# Shaping an antibody interface against 8-oxo-dGTP diphosphatase

The target is an 8-oxo-dGTP diphosphatase from the fungal order Glomerellales.

Target sequence: MEFLTMSKLEVQNRTNAGADKSDHASIDKITVGAAIIRNTDGCNEILLLKRNADEAYYPNVFEIPGGKVDAQDTCIRDAIVREVVEETGLQVSAITAALPPMRYTTRKTTRDAAGTEVVIERQALQLSYIVSIDPEQGMNFIVNKNEHSMGRWVGLESLQGVDMTDEMRRIVLVALRTT

The binder is an antibody Fv, starting from: VH: EVKLHQSGAELVNPGASVKISCKAPGYRFTIHSMEWVKQRPGHGLEWIGEINPGRGIANYNEKFKDKATFTADTSSNTAYMQLSSLTSDDSAVYYCAKFDFLYWGQGTTVTVSS VL: DIELTQSPSSMYASLGERVTITCKASQDIHFDLNWFQQKPGKSPKTLIYHIDLLLDGVPSRFSGSGSGQDYSLIISSLEFEDMGIYYCLQGSDFPRTFGGGTKLELK

The two are predicted to dock like this:
């Protein structure tokens, strides 16, 4: 919850300052995630969005709404609200709990000035939260086709059949259990 | 249901290297990491590390960072672990596992001769 | 590293008996605990993931419970095929760590 009022730079400074006892590299990139949960007949369901087929990484894989913290975002809270609206049309009314942060590495091959292939690894931190939606709006989402191909409400019992990364699955399982 | 098939038992000399394979079903091979685990009597089970075939990134337990090297071949849906500079302490059964440890390979016994 | 302490290290039980095996974590592991069974000379077989979710094909006599640092595997009515060694595993933090095992033998 502490990070919600911090800028991207403040979060990076906070996490990098604590790295003296850790093998973790400095964080290059911050992403946010929003666990949107509805209750249907006593069963909690989380909103998952399917990545487009033309994505470079993990095409057609499901994830929670979210994305990269933009230079225009004042703080983490603003990034979460913006990404949820952009991707689903839903209006966040509150951020109610923090989920375990996720660290991951991305890899890009490029060429230096001499034409030699160079592998660039970037360290990413995803900050994920359970959010509530404006009760006046309800839970009818609209998928932004530039970002995702479809959206789906998924409960614990059907989760095993949904394609997600291991890290995303952990976040989703915690979210469904803590609500 | 997922079946993971590991390469066969190895008898090797001290100081040599060995490479263990783990073949997974082709369905979504790149989405899930391949985990590697060492088992020997008196030392329990130890996580060696993992490779994410989709990102091409490996994460190693610090204890094994100078011992094990992970690779993956997405065209054959096969992950590999190479163990280097073998000693008698490396004699063990090695397992691969996938889908966050939901499914395990049959194990590969490595015996380092004295 | 997160330490997992299993209890008991070994036990004897009769057919039809209710068996409880515990796993205590050195810190909160946020429900990220699996249980698996291993028979002599065989590979591990995962029974339960995320504290209480049964893998397909696992008999309903197996169940799990717990939160925070304290977790349990329960066999409601022991059957002959349930003999073996049971392990817990946490996936909450790196490195992944295992409990020391509980050997279950028929009395």
């Amino acid at each position: 919850m502490e990070f919600l009022t911090m800028s991207k730079l403040e979060v990076q400074n906070r996490t990098n300052a604590g790295a003296d006892k850790s093998d973790h590299a400095s964080i290059d990139k911050i992403t946010v995630g929003a666990a949107i949960i509805r209750n249907t007949d006593g069963c909690n369901e989380i909103l998952l969005l399917k990545r487009n087929a033309d994505e470079a990484y993990y095409p057609n894989v499901f994830e929670i709404p979210g994305g990269k913290v933009d230079a225009q975002d004042t703080c983490i809270r603003d990034a979460i609200v913006r990404e949820v609206v952009e991707e689903t049309g839903l209006q966040v009314s509150a951020i109610t709990a923090a989920l375990p942060p996720m660290r991951y590495t991305t890899r890009k091959t490029t060429r230096d000035a001499a034409g030699t292939e160079v592998v660039i690894e970037r360290q990413a931190l995803q900050l994920s939260y359970i959010v509530s939606i404006d009760p006046e709006q309800g839970m009818n989402f609209i998928v932004n086709k530039n970002e995702h191909s479809m959206g789906r409400w998924v409960g614990l019992e059907s989760l095993q059949g949904v394609d997600m990364t291991d890290e995303m699955r952990r976040i989703v399982l915690v979210a469904l259990r803590t609500t | 249901e997922v079946k993971l098939h590991q390469s066969g038992a190895e008898l090797v000399n001290p100081g040599a290297s060995v490479k263990i394979s783990c073949k997974a079903p082709g369905y979504r091979f790149t989405i899930h990491s391949m985990e590697w685990v060492k088992q020997r009597p008196g030392h329990g089970l130890e996580w060696i590390g993992e490779i994410n075939p989709g990102r091409g990134i490996a994460n190693y337990n610090e204890k094994f960072k100078d011992k094990a090297t992970f690779t993956a071949d997405t065209s054959s849906n096969t992950a590999y672990m190479q163990l280097s500079s073998l000693t008698s302490d490396d004699s063990a059964v090695y397992y691969c596992a996938k889908f966050d440890f939901l499914y395990w390979g049959q194990g590969t016994t490595v015996t380092v001769s004295s | 590293d997160i330490e997992l302490t299993q209890s008991p290290s070994s036990m004897y039980a009769s057919l039809g008996e209710r068996v409880t095996i515990t796993c205590k974590a050195s810190q909160d592991i946020h429900f990220d605990l699996n249980w698996f069974q291993q028979k002599p000379g065989k590979s591990p077989k995962t029974l339960i993931y995320h504290i209480d979710l049964l893998l397909d094909g696992v008999p309903s006599r197996f169940s799990g419970s717990g939160s925070g640092q304290d977790y349990s595997l329960i066999i409601s009515s022991l059957e002959f095929e349930d003999m073996g060694i049971y392990y817990c595993l946490q996936g909450s933090d790196f490195p992944r760590t295992f409990g020391g095992g509980t050997k279950l033998e028929l009395k």

The site centres on a target helix that runs from acidic Asp166 and Glu167, past Arg170, Leu173 and Val174, to Arg177. Nearby lie loops bearing Tyr57, Tyr58 and Asp163, and a strand spanning Thr105 to Arg107.

Binder residues are marked HC (heavy chain) or LC (light chain), and unmarked residues are the target's. Numbering is sequential along each chain, following no antibody scheme. Each variant is compared with the template, the best design so far. Every structure and outcome here comes from computation, not measurement.

## 1. LC H30Y/D52Y

LC H30Y/D52Y is far inferior by the score. In the template, LC His30 only grazes Pro100 and Val174, whereas LC Asp52 in CDR-L2 forms a salt bridge with Arg177. The variant cannot be placed reliably. Losing that charge pair is a plausible cause, though neither substitution is tested alone.

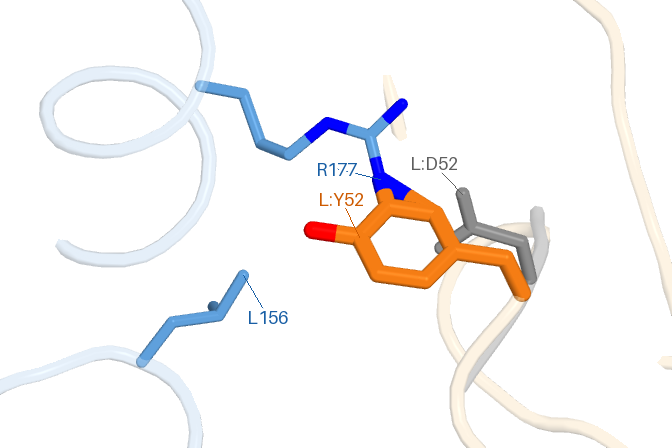
LC D52Y near Leu156 and Arg177, with the old side chain gray, the new one orange and target residues blue. Throughout, dashed lines are the polar contacts of just the one model drawn; some don't hold up in repeat predictions, and the text doesn't count them.

## 2. HC I31T/G54H

By the score, HC I31T/G54H is inferior. HC Thr31 keeps the isoleucine's contact with Val61 but exchanges Asp163 for Met164 and Thr165. HC His54 rests against Tyr57 and Tyr58, which glycine hardly reached, while HC Arg55 loses Tyr58 and Tyr104. The added ring may displace its neighbour.

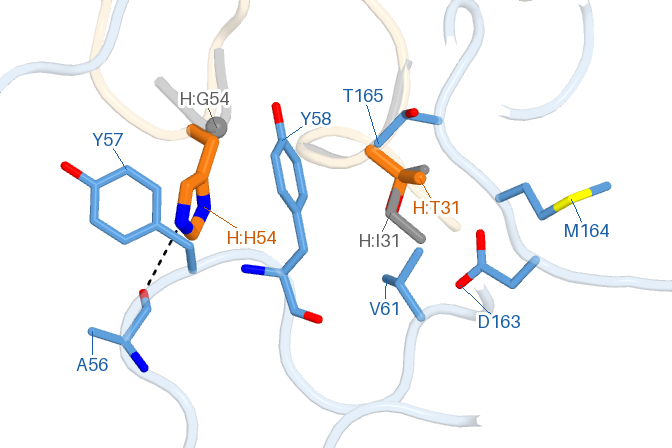
HC I31T/G54H with Tyr57, Tyr58, Val61 and Asp163 to Thr165.

## 3. HC I57L/D100K

HC I57L/D100K proves far inferior by the score. HC Leu57 meets Thr105 and Arg107 as isoleucine did. In CDR-H3, HC Lys100 lies against Asp166 in place of the aspartate's salt bridge to Arg170, and LC Asp32 also loses its bridge there. Reversing a charge beside this arginine probably does the damage.

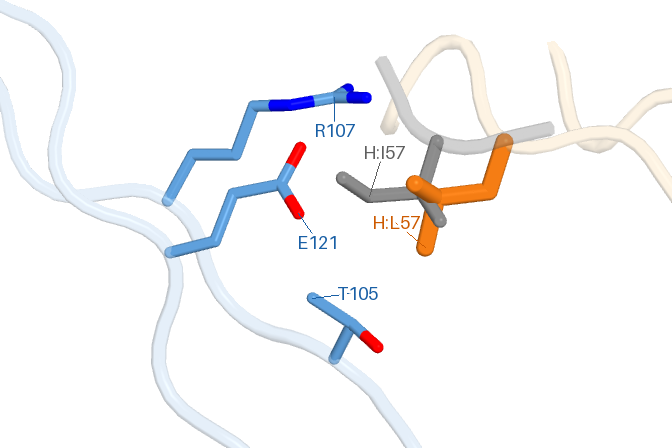
HC I57L beside Thr105, Arg107 and Glu121.

## 4. LC I51Y/L55V

The LC I51Y/L55V variant is inferior by the score. LC Tyr51 preserves contact with Arg177, and LC Val55 gives up a faint touch on Gln160. LC His50, however, loses its hydrogen bonds to Arg177, suggesting that the bulkier neighbour disturbs their geometry.

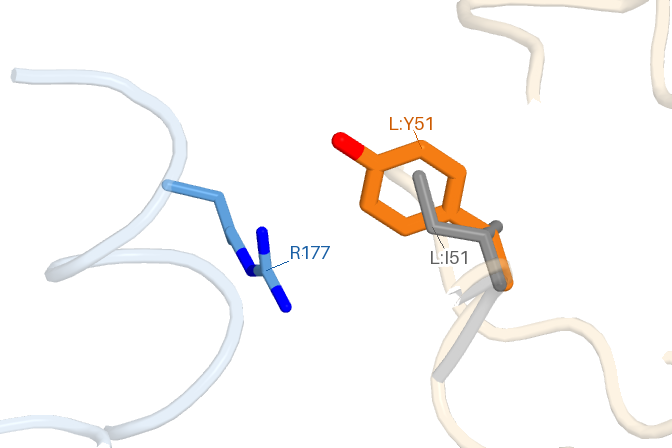
LC I51Y beside Arg177.

## 5. HC R55I/D100S

HC R55I/D100S is about level with the template by the score. HC Ile55 trades the arginine's contacts with Tyr58 and Tyr104 for Tyr57. HC Ser100 forfeits the Arg170 salt bridge, while LC Arg96 gains one with Glu167. Gains and losses may cancel, and the template stays.

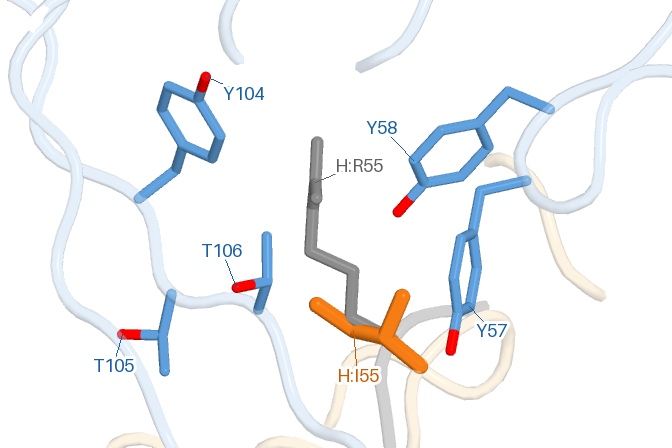
HC R55I among Tyr57, Tyr58 and Tyr104.

## 6. HC H32R/LC D52Y

With HC H32R/LC D52Y, the design is far inferior by the score. The template's HC His32 hydrogen-bonds to Asp166, and LC Asp52 pairs with Arg177. No dependable complex emerges for the variant, perhaps because attachments at both ends of the helix change together.

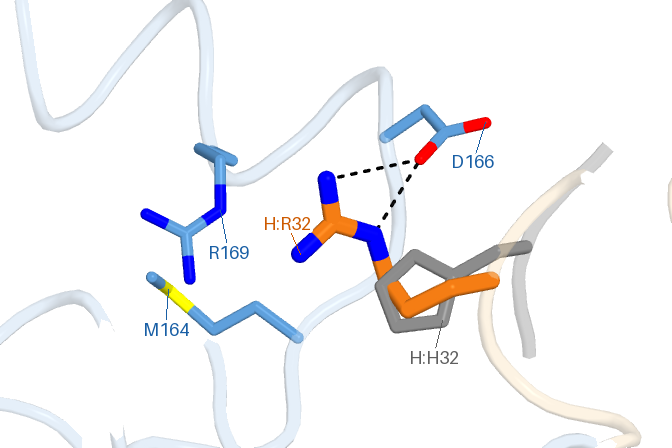
HC H32R near Met164, Asp166 and Arg169.

## 7. LC D56F/R96A

LC D56F/R96A comes out inferior by the score. LC residue 56 only brushes Gln160 in either form. LC Ala96 removes a positive charge near Arg170, which might be expected to help, but makes no lasting contact, and LC Ile51 leaves Arg177. The contacts do not clearly explain this result.

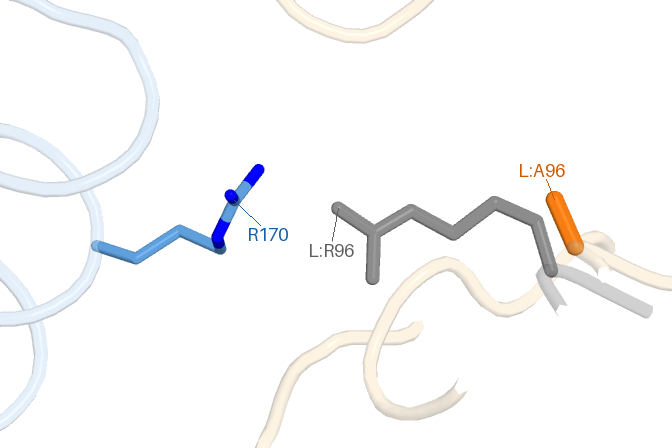
LC R96A near Arg170.

## 8. HC R28Y/LC D52G

By the score, HC R28Y/LC D52G is far inferior. The substitutions remove the salt bridges from HC Arg28 to Asp163 and from LC Asp52 to Arg177, and the variant's placement is uncertain. Glycine and tyrosine at LC 52 both accompany large declines, which hints that the missing charge matters more than size.

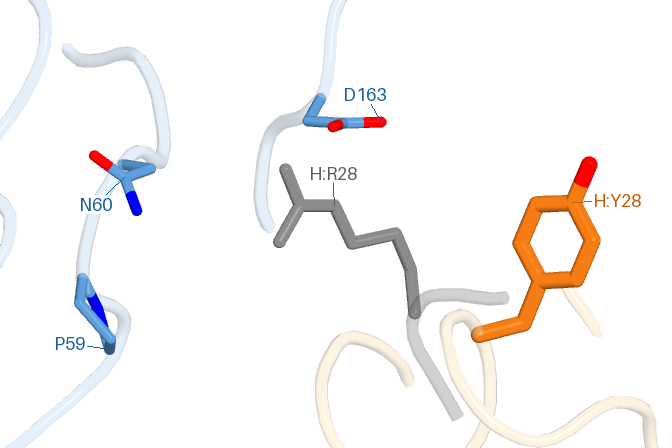
HC R28Y, laid onto the template's pose, near Pro59, Asn60 and Asp163.

## 9. LC F31I/D56G

LC F31I/D56G is far inferior to the template by the score. LC Phe31 in CDR-L1 originally lies against Arg177, while LC Asp56 scarcely reaches Gln160. An aromatic face suits arginine's flat charged group, so its loss may matter, but there is no trustworthy model of the variant to confirm this.

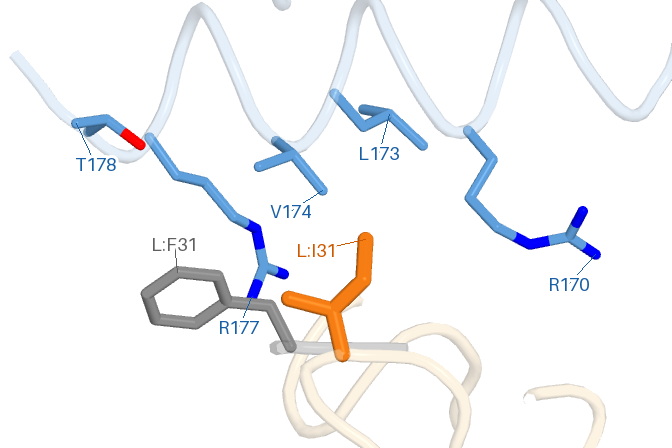
LC F31I beside Arg170, Leu173, Val174 and Arg177.

## 10. HC S33K/I57V

The HC S33K/I57V variant is superior by the score. In CDR-H1, HC Lys33 retains the serine's backbone hydrogen bond to Asp166 and adds a salt bridge to Glu167. HC Val57 keeps Thr105 and Arg107 and also meets Thr106.

A lysine plausibly suits this acidic patch, which the starting design faces with HC Glu35 and HC Glu50, although credit cannot be divided between the substitutions. Both are carried into the new template.

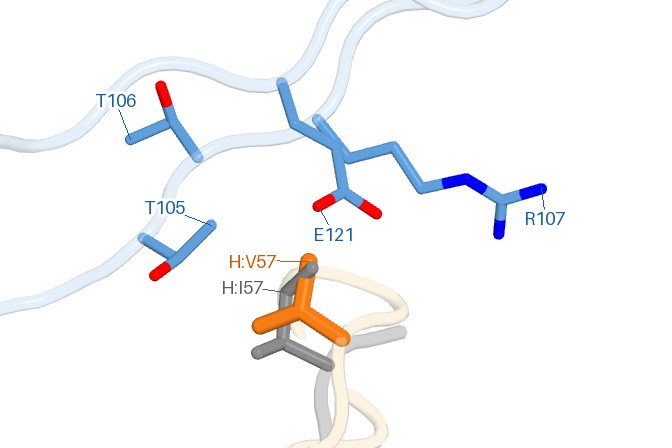
HC I57V against Thr105, Thr106 and Arg107.

## 11. HC R28G/R55K

HC R28G/R55K proves inferior by the score. HC Gly28 has no side chain to pair with Asp163, and HC Ile31 loses that residue too. HC Lys55 keeps Tyr58 but swaps Tyr104 and Thr106 for Tyr57. Releasing Asp163 seems the likelier cost.

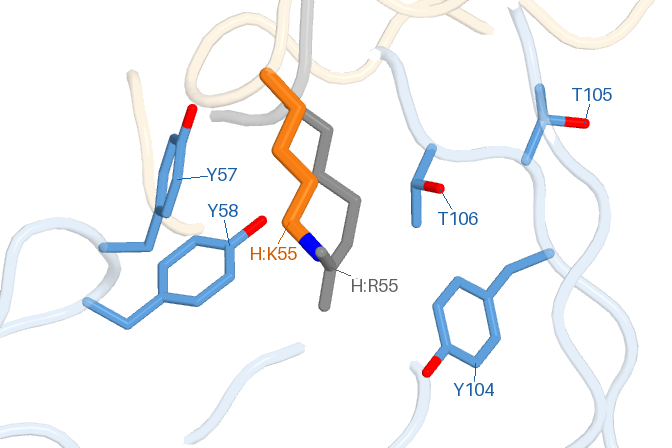
HC R55K among Tyr57, Tyr58, Tyr104 and Thr106.

## 12. LC H30V/D56I

With LC H30V/D56I, the design is far inferior by the score. LC Val30 makes less contact with Pro100 than histidine did, while LC Ile56 makes more with Gln160. LC Phe31 shifts from Arg177 to Arg170 and Val174, and LC His50 loses a hydrogen bond to the Leu173 backbone. These indirect changes may contribute to the large decline.

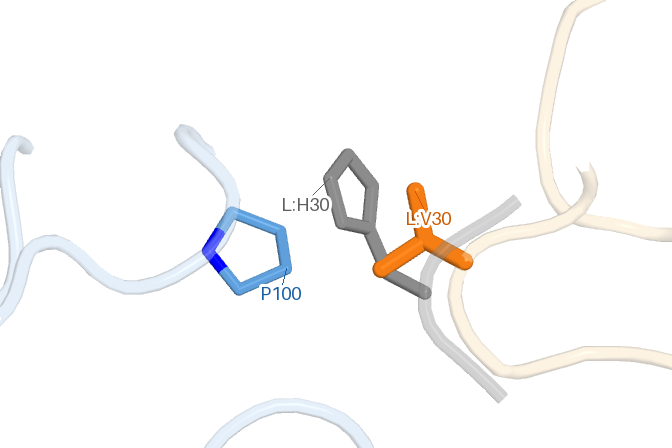
LC H30V beside Pro100.

## 13. HC R55I/LC G91F

By the score, HC R55I/LC G91F is superior. HC Ile55 settles against Tyr57, leaving Tyr58, Tyr104 and Thr106. In CDR-L3, LC Phe91 lies against Arg170, which glycine hardly approached, although LC Asp32 loses its salt bridge there.

Covering the arginine with a ring may outweigh that loss, but the isoleucine could also contribute. Both substitutions join the template.

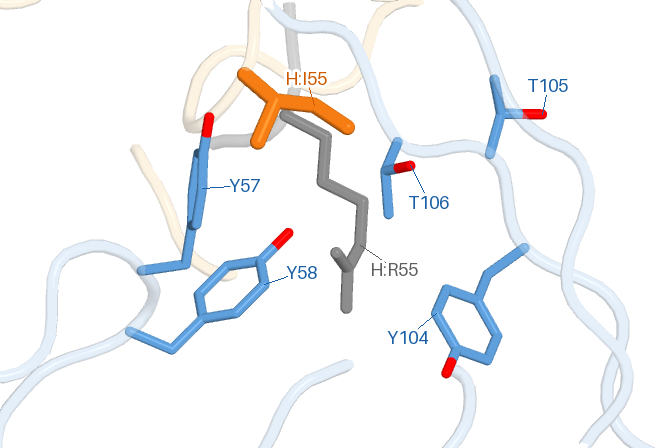
HC R55I with Tyr57, Tyr58, Tyr104 and Thr106.

## 14. HC D100S/LC H30Y

HC D100S/LC H30Y is inferior by the score. HC Ser100 relieves a close approach of negative charges at Asp166, but loses most contact there and the salt bridge to Arg170. LC Tyr30 gains Pro100 and LC Asp32 recovers its Arg170 bridge, apparently without compensating.

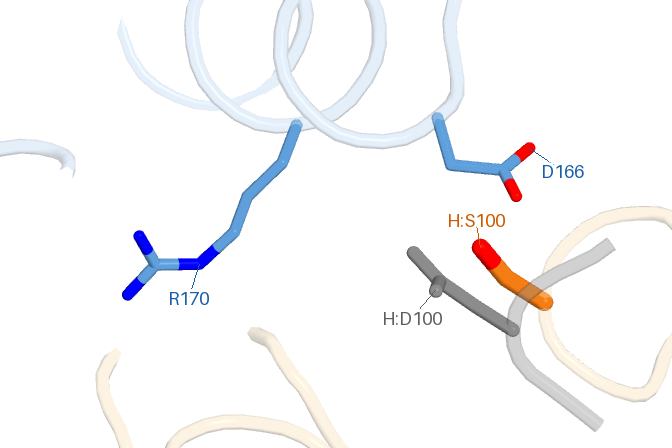
HC D100S near Asp166 and Arg170.

## 15. HC G54A/LC D32S

HC G54A/LC D32S leaves the score essentially unchanged. HC Ala54 adds a methyl contact with Tyr58, and LC Ser32 skims Arg170 just as the aspartate does in this template. With that salt bridge already absent, there is probably little to lose. Neither substitution is kept.

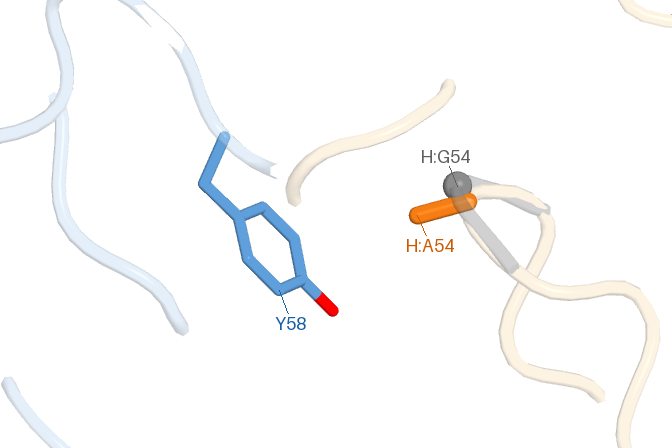
HC G54A beside Tyr58.

## 16. HC F99N/D100Y

HC F99N/D100Y comes out inferior by the score. HC residue 99 remains at the fringe of Asp166. HC Tyr100 contacts Asp166 and Arg170 but cannot form the aspartate's salt bridge. LC Phe91 loses Arg170 as LC Asp32 regains it, so ring packing at HC 100 seems a poor replacement for charge.

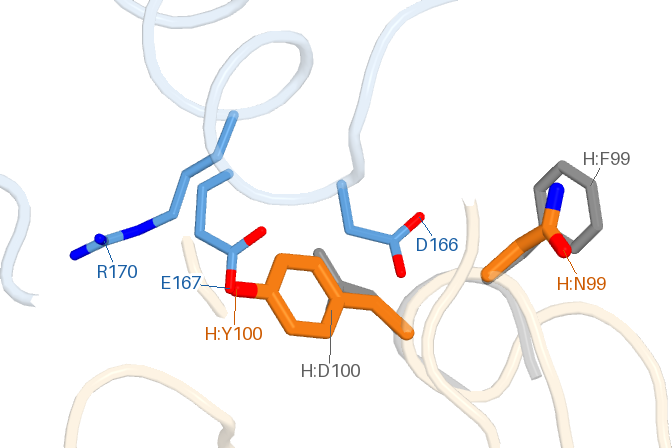
HC F99N/D100Y with Asp166, Glu167 and Arg170.

## 17. HC F99R/D100S

The HC F99R/D100S variant is inferior by the score. Where phenylalanine only grazed Asp166, HC Arg99 hydrogen-bonds to the Gln160 backbone but approaches the positive Arg169. HC Ser100 drops the Arg170 bridge, and LC Asp32 again takes over from LC Phe91 at that arginine. Both repulsion and lost contacts may count.

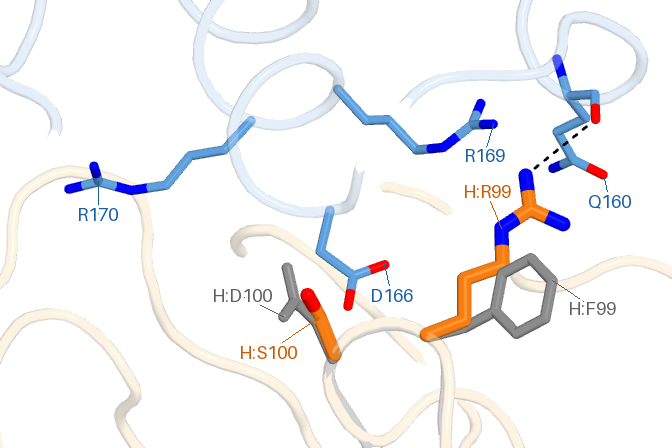
HC F99R/D100S with Gln160, Asp166, Arg169 and Arg170.

## The resulting design

The best design overall is variant 13, carrying HC S33K/R55I/I57V and LC G91F. It is superior to the start by the score, and its interface is predicted with confidence.

Final sequence: VH: EVKLHQSGAELVNPGASVKISCKAPGYRFTIHKMEWVKQRPGHGLEWIGEINPGIGVANYNEKFKDKATFTADTSSNTAYMQLSSLTSDDSAVYYCAKFDFLYWGQGTTVTVSS VL: DIELTQSPSSMYASLGERVTITCKASQDIHFDLNWFQQKPGKSPKTLIYHIDLLLDGVPSRFSGSGSGQDYSLIISSLEFEDMGIYYCLQFSDFPRTFGGGTKLELK

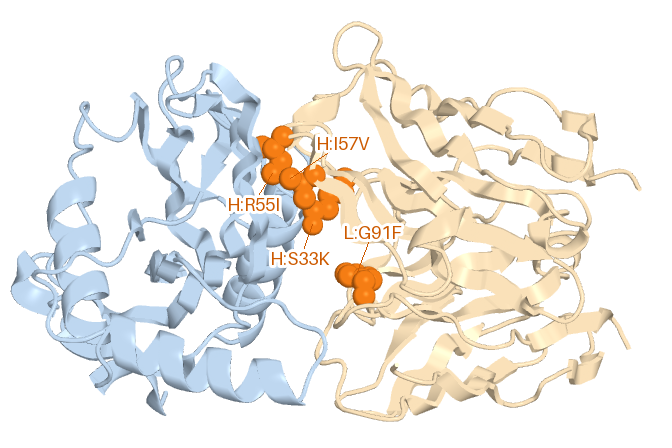
The whole final complex, with the target pale blue, the binder pale orange and side chains that differ from the start as orange spheres.

## What this target wants

The predictions favor matching charges along the helix and the loop before it. On the acidic side, HC Arg28 pairs with Asp163, HC His32 hydrogen-bonds to Asp166, and HC Lys33 pairs with Glu167. On the basic side, each contacted arginine receives an acid and aromatic cover: HC Asp100 and LC Phe91 for Arg170, and LC Asp52, LC Phe31 and LC His50 for Arg177. In CDR-H2, the favored design uses branched hydrophobic side chains, HC Ile55 against Tyr57 and HC Val57 against Thr105 and Arg107.

The predictions disfavor removing the charge at LC 52 or HC 28, reversing it at HC 100, or disturbing the residues around Arg177. A neutral side chain at HC 100 at best breaks even, and added contact alone, as at HC 54 or LC 56, is no assurance of better predicted binding. Because every variant pairs its substitutions, these preferences for single positions remain inferences.